Side-chain changes in a minibinder against an ACT domain protein

The target is an ACT domain-containing protein from Rhodospirillales.

Target sequence: MSLTPFRSAATEPQSSTACFSVHAVADAGVMPRVMEAFAKRGLVPTTWYSTVRNVQRDDLQIDIQVRDMHHDQREKLAAALRRIVGVEVVLTAEKDAVALSA

Starting binder sequence: SSEEARRKKIEIIFELLLRAVKSYVRMVGPGNIAALKDFMRQAREFLERKFEEDEDIIDVLERVLNRLEEEGDPEYEEVIEAIREEIEELES

Folding the sequences together gives this model.
């Protein structure tokens, strides 16, 4: 019997959007390394927004969304992102598969 | 361990968390209670990795709360209440 658990019920994990909020030092190598983490996994972000803020120091913020990501994938990717040199904070969220705004 | 180093650390972590909260609100928006609880859990774990004293964690959370209240954007009401609840829990 395969390791496919309990899929006899009609409920399948619905596609949901994974959100990542990545906060890092503003070093030129950081953004390519973050992007590579997605590329290595064959993932194409559906949204990518990066900005540098100059309040007290130059910090890089990258907000990323990826469709069709299971919880386990999101958790593992978040852990991988946290290991990237220069990345200081990674927070994630699961967004409903249905668009939130009317 | 100088007071200056402690204050600088609090300020840096406050700015990081504030940006993370604003990112959350922009990306997820209101009405997703499960996502909000998960985000707050992650935020708390982040703060606990940075500070040993609850007093410092509370200081950061209060700074974020105050800044969001000053901005007055209705989009922040849900996360403001969640932050208040977190502070209250730490103080009890």
């Amino acid at each position: 019997m395969s390791l496919t658990p309990f899929r006899s019920a009609a409920t399948e994990p619905q596609s949901s959007t994974a959100c990542f909020s990545v906060h890092a030092v503003a070093d030129a190598g950081v953004m390519p390394r973050v992007m590579e983490a997605f590329a290595k996994r064959g993932l194409v972000p559906t949204t990518w927004y990066s900005t540098v803020r100059n309040v007290q120091r130059d910090d890089l913020q990258i907000d990323i969304q990826v469709r069709d990501m299971h919880h386990d994938q999101r958790e593992k990717l978040a852990a991988a992102l946290r290991r990237i040199v220069g990345v200081e904070v990674v927070l994630t969220a699961e967004k409903d598969a249905v668009a939130l705004s009317a | 361990s100088s007071e200056e180093a402690r204050r600088k650390k609090i300020e840096i972590i406050f700015e990081l968390l504030l940006r993370a909260v604003k990112s959350y609100v922009r990306m997820v928006g209101p009405g997703n209670i499960a996502a909000l609880k998960d985000f707050m859990r992650q935020a708390r774990e982040f703060l606990e990795r940075k500070f040993e004293e609850d007093e410092d964690i509370i200081d950061v959370l209060e700074r974020v709360l105050n800044r969001l209240e000053e901005e007055g954007d209705p989009e922040y009401e849900e996360v403001i209440e969640a932050i208040r609840e977190e502070i209250e829990e730490l103080e009890s």

Every structure and outcome here is a computed prediction, and none comes from measurement.

What does M27H do in the binder's first helix, where Met27 lies against the target's Cys19, Ser21 and Asp63 and hydrogen-bonds through its backbone to target Lys95? It is predicted to weaken binding greatly, and the starting design remains the current lead. No reliable bound arrangement emerges, perhaps because a rigid ring fits poorly where a flexible chain lay.

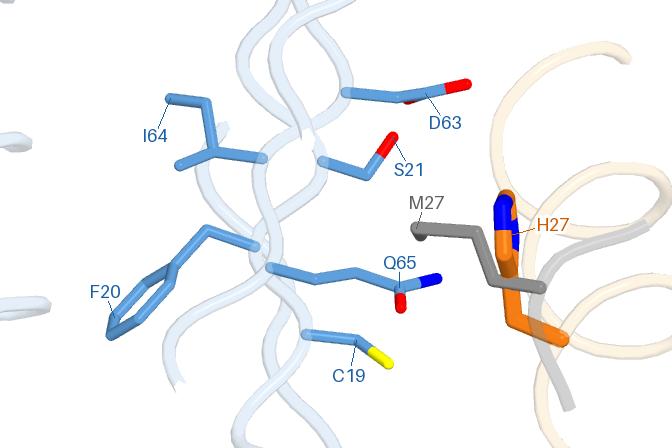
M27H is shown with the old side chain in gray, the new in orange, and target residues including Cys19, Ser21 and Asp63 in blue. The close-ups each come from a single predicted structure, whose polar contacts are dashed; the text counts only contacts that most of the models share.

In the same helix, Arg19 forms a salt bridge with target Asp59 but also presses against the like-charged target Arg53. How does R19L fare? The modelled interface deteriorates sharply. The binder's placement becomes uncertain, leaving it unclear whether the lost charge or leucine's shape is responsible.

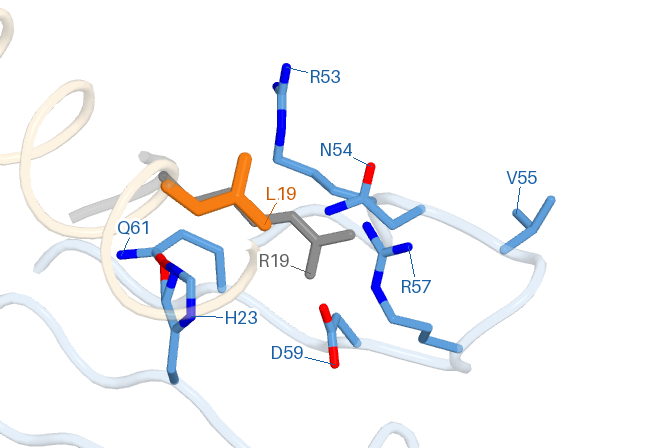
R19L is shown near target His23, Arg53 and Asp59.

Does D38E matter, given that Asp38 in the binder's second helix makes a salt bridge with target Arg74? The change is predicted to impair binding. There is no dependable model of the new contacts, but since the charge is unchanged, glutamate's extra length may suit the pairing less well.

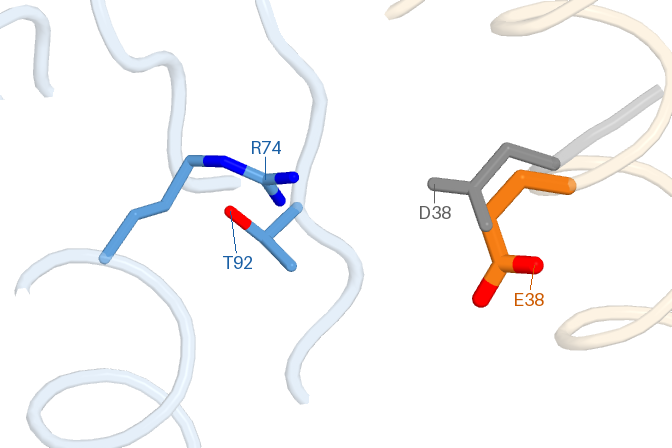
D38E is shown beside target Arg74 and Thr92.

What about A5E+D38E, which alters that salt bridge again and also replaces first-helix Ala5, a residue with no lasting target contact? This design is predicted to bind more weakly than the current lead. Its placement is again uncertain, and the added acid apparently fails to compensate for D38E.

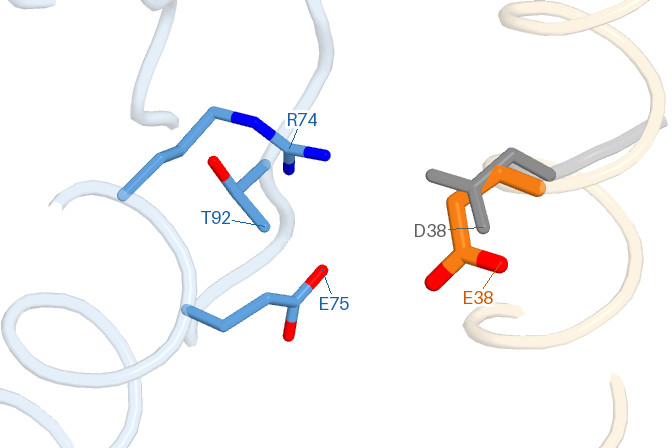
D38E is shown with target Arg74, Glu75 and Thr92.

How does M27Q+F39L do, changing both the methionine over target Cys19, Ser21 and Asp63 and the second-helix phenylalanine resting on target Leu91? The modelled interface improves, and this becomes the current lead. Gln27 still meets target Cys19 and Asp63, and Leu39 still meets target Leu91. Binder Ala20 gains contact with target Val89 and Leu91, while binder Leu16 moves from target Val89 to Glu88. An amide may suit the acidic neighbor, or the smaller leucine may let the helices settle differently, but neither change can be credited alone.

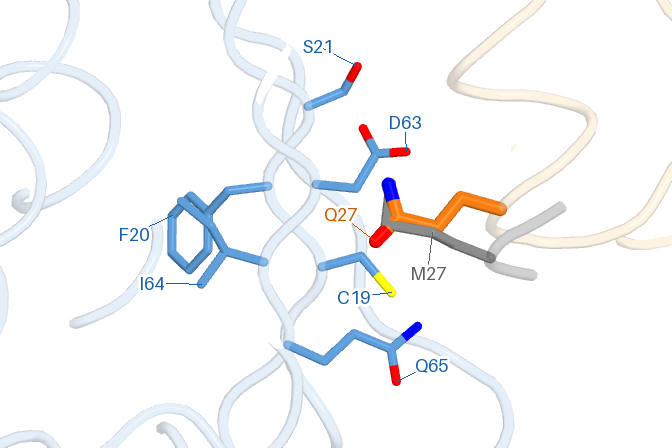
M27Q is shown against target Cys19, Ser21 and Asp63.

Binder Gln27 now touches target Cys19 and Asp63, and second-helix Arg49 sits near another positive charge, target Arg82. What follows from Q27R+R49K? The pair is predicted to weaken binding. Arg27 keeps target Asp63 but loses Cys19, and Lys49 has no consistent partner. The poorer packing may outweigh any relief from charge repulsion.

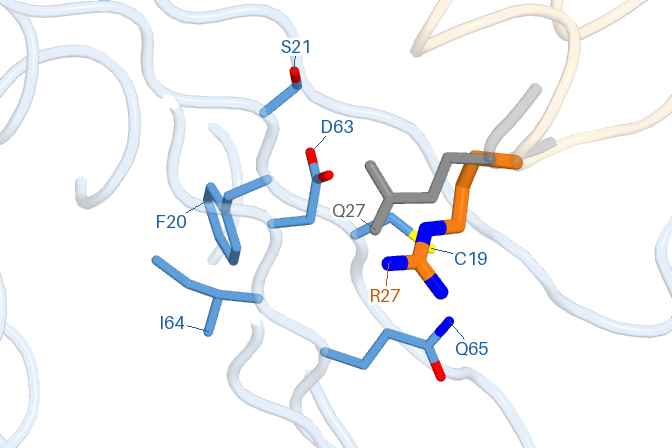
Q27R is shown with target Cys19, Asp63 and Gln65.

Gln42, in the binder's second helix, lies against target Leu91 and Thr92 and hydrogen-bonds to target Arg82 and the Thr92 backbone. What happens with Q42L? It is predicted to be very damaging, and the binder finds no convincing position. Leucine's side chain cannot form hydrogen bonds, which is the likely cost.

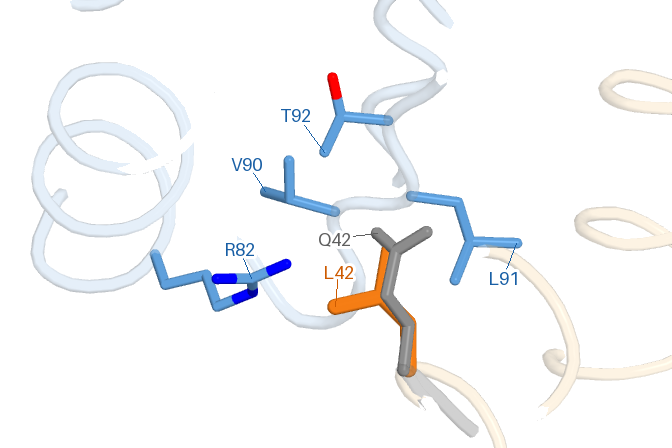
Q42L is shown near target Arg82, Leu91 and Thr92.

And Q42M, which replaces that same hydrogen-bonding glutamine with an unbranched, flexible chain? The design is predicted to bind far more weakly. Met42 retains only target Leu91, and binder Ala20 loses target Val89 and Leu91. A roughly similar shape seems insufficient without the amide.

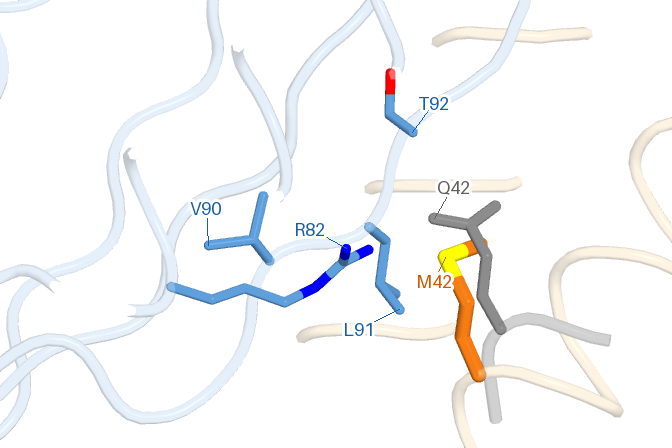
Q42M is shown near target Arg82, Leu91 and Thr92.

First-helix Tyr24 rests on target Leu91 and Ala93. What comes of removing its hydroxyl with Y24F? The change is predicted to strengthen binding and joins M27Q+F39L in the current lead. Phe24 covers target Thr92 as well as Leu91 and Ala93, and binder Asn32 gains a hydrogen bond to the backbone of target Lys95. The plain ring probably sits better on this largely nonpolar patch, having no hydroxyl that needs a partner.

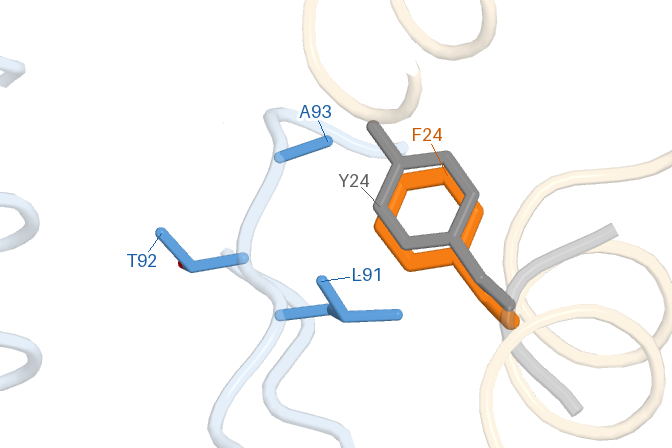
Y24F is shown against target Leu91, Thr92 and Ala93.

What is the effect of R19L+Q42E, which replaces the arginine paired with target Asp59 and the glutamine bonded to target Arg82 and Thr92? The modelled interface deteriorates severely. Leu19 touches target Arg53, and Glu42 makes a salt bridge with target Arg82 and keeps Leu91, but the Thr92 backbone bond disappears. Binder Ser23 and Asn32 also lose hydrogen bonds. A charged glutamate cannot donate a hydrogen bond as glutamine can, which may matter, although R19L was already costly alone.

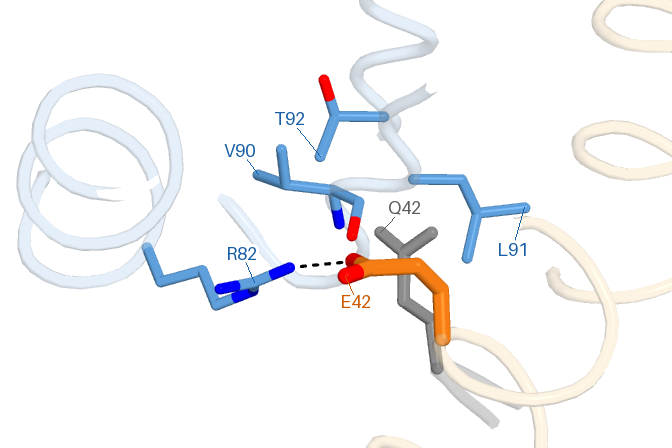
Q42E is shown with target Arg82, Leu91 and Thr92.

Asn32, in a binder loop, hydrogen-bonds to the backbone of target Lys95. How does N32I turn out? It is predicted to impair binding greatly. Ile32 finds no stable partner and the binder shifts, bringing its Ile12 onto target His23 and its Leu16 onto target Ser21 and Val22, while its Arg19 parts from target Asp59. A polar residue in this loop may help hold the binder in register.

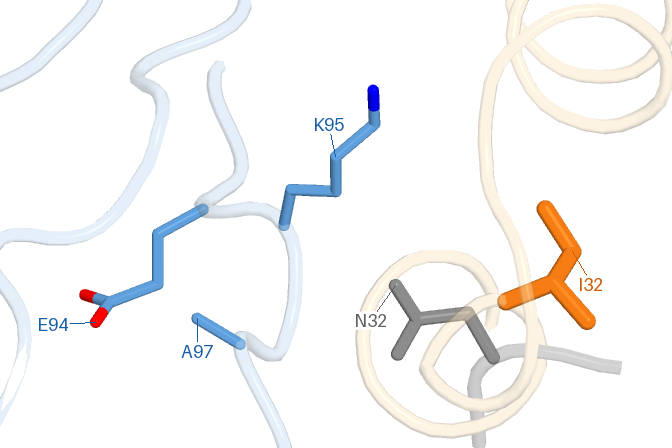
N32I is shown beside target Glu94, Lys95 and Ala97.

What does I33E do next door, where second-helix Ile33 has no persistent contact with the target? It is predicted to be tolerated, with essentially no gain or loss, and is not carried forward. Glu33 also stays clear of the target, which probably explains the indifference. Elsewhere, the backbone of binder Gln27 gains a bond to target Lys95 as binder Asn32 loses its own.

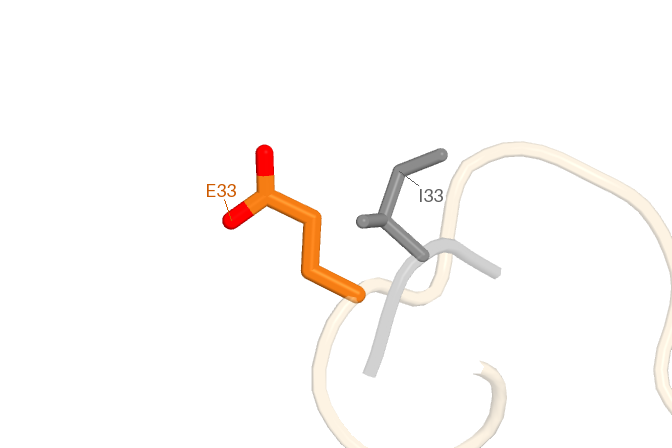
I33E is shown with no target residue near enough to draw.

In the first helix, Ile12 only grazes target Arg57, and Ala20 sits against target His23. Where does I12Q+A20Y take the design? It is predicted to bind much more weakly. Gln12 makes no regular contact, while Tyr20 spreads over target Ser21, Val22, His23, Gln61 and Val89 and bonds to the Val22 backbone. Meanwhile binder Leu16, Arg19 and Ser23 all lose interactions, suggesting that the large ring makes its contacts by pushing its neighbors off theirs.

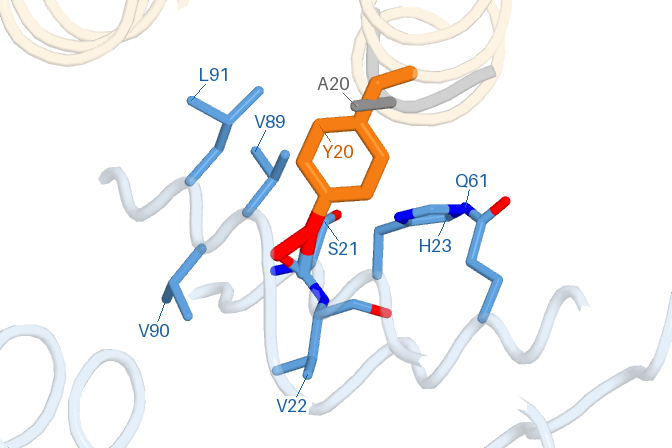
A20Y is shown among target Ser21, Val22, His23, Gln61 and Val89.

What about A20I+Q27Y? Besides the alanine against target His23, it replaces Gln27, which touches target Cys19 and Asp63 and now hydrogen-bonds to target Gln65 and the Phe20 backbone. The combination is predicted to be highly damaging. Ile20 meets target Ser21, His23, Val89 and Leu91, and Tyr27 lies on target Tyr49, Asp63 and Gln65 without glutamine's hydrogen bonds. Binder Leu16, Ser23 and Phe24 lose contacts, so excess bulk at either site is a plausible cause.

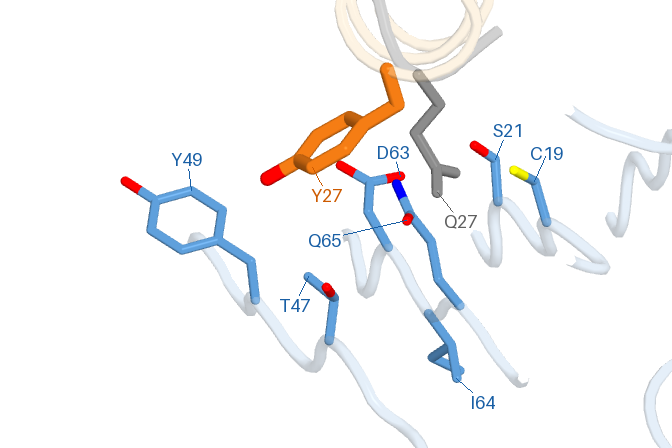
Q27Y is shown with target Cys19, Tyr49, Asp63 and Gln65.

How does F24Y+Q27Y fare, restoring the hydroxyl on the ring over target Leu91, Thr92 and Ala93 while replacing the same glutamine? It is predicted to weaken binding substantially. Tyr24 keeps those partners, and Tyr27 hydrogen-bonds to target Asp63 but gives up Cys19, Phe20 and Gln65. Binder Val28 and Asn32 lose contacts too. Reversing Y24F probably contributes, and a ring again appears ill suited to position 27.

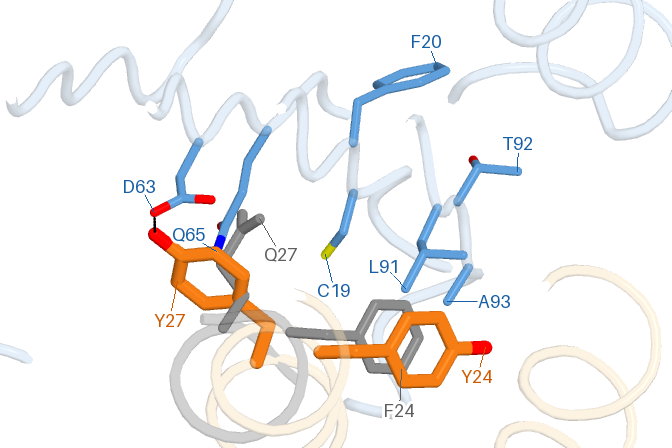
F24Y+Q27Y is shown with target Cys19, Asp63, Gln65, Leu91 and Ala93.

What happens with R19P+V25A in the first helix, where Arg19 pairs with target Asp59 and Val25 has no sustained target contact? The design is predicted to bind more tightly and becomes the current lead. Pro19 nestles against target His23 and Arg53, while Ala25 stays off the interface. Binder Ala20 trades target His23 for Val89 and bonds through its backbone to target Ser21, and binder Ser23 settles against target Gln61, though binder Asn32 loses its bond to target Lys95. Proline often distorts a helix, but here its compact ring may allow a closer approach. The salt bridge is dispensable in this setting, although the two changes' contributions cannot be separated.

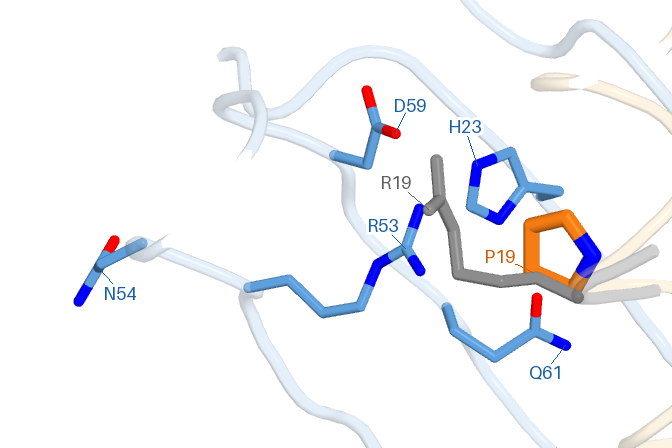
R19P is shown near target His23, Arg53 and Asp59.

The best design overall carries R19P+Y24F+V25A+M27Q+F39L and is predicted to bind far more tightly than the starting design.

Final binder sequence: SSEEARRKKIEIIFELLLPAVKSFARQVGPGNIAALKDLMRQAREFLERKFEEDEDIIDVLERVLNRLEEEGDPEYEEVIEAIREEIEELES

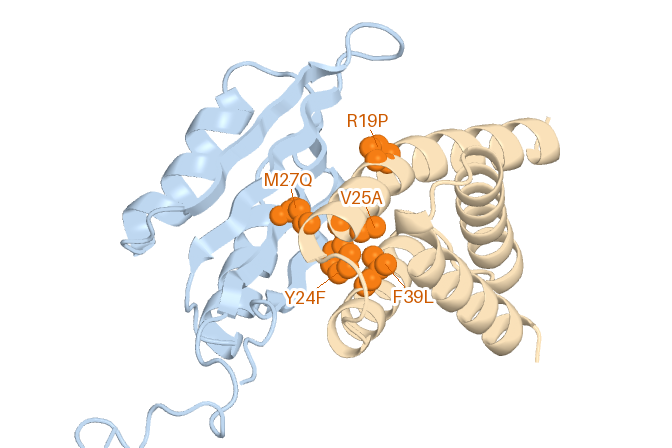
The final complex is shown with the target in pale blue, the binder in pale orange, and side chains that differ from the start as orange spheres.

What, then, does this target want from a binder? The predictions favor two helices laid over its strands, with nonpolar side chains covering the stretch from target Val89 to Ala93. The binder supplies these with a small Ala20, a hydroxyl-free Phe24, Leu39 and Phe46. Compact Pro19 is favored beside target His23 and Arg53, at least together with Ala25.

Around that patch, the predictions favor neutral hydrogen-bonding groups: Ser23 for target Ser21, Gln61 and Asp63; Gln27 for target Gln65 and the Phe20 backbone; Asn32 for the target backbone at Glu94 or Lys95; and Gln42 for target Arg82 and the Thr92 backbone. Salt bridges join binder Asp38 to target Arg74 and binder Arg41 to target Glu75.

On the binder, the predictions argue against rings or arginine at position 27, losing the amide at 32 or 42, leucine at 19, a longer acid at 38 and probably bulk at 20. A side chain that gains contacts of its own can still leave the modelled interface poorer when its neighbors lose theirs.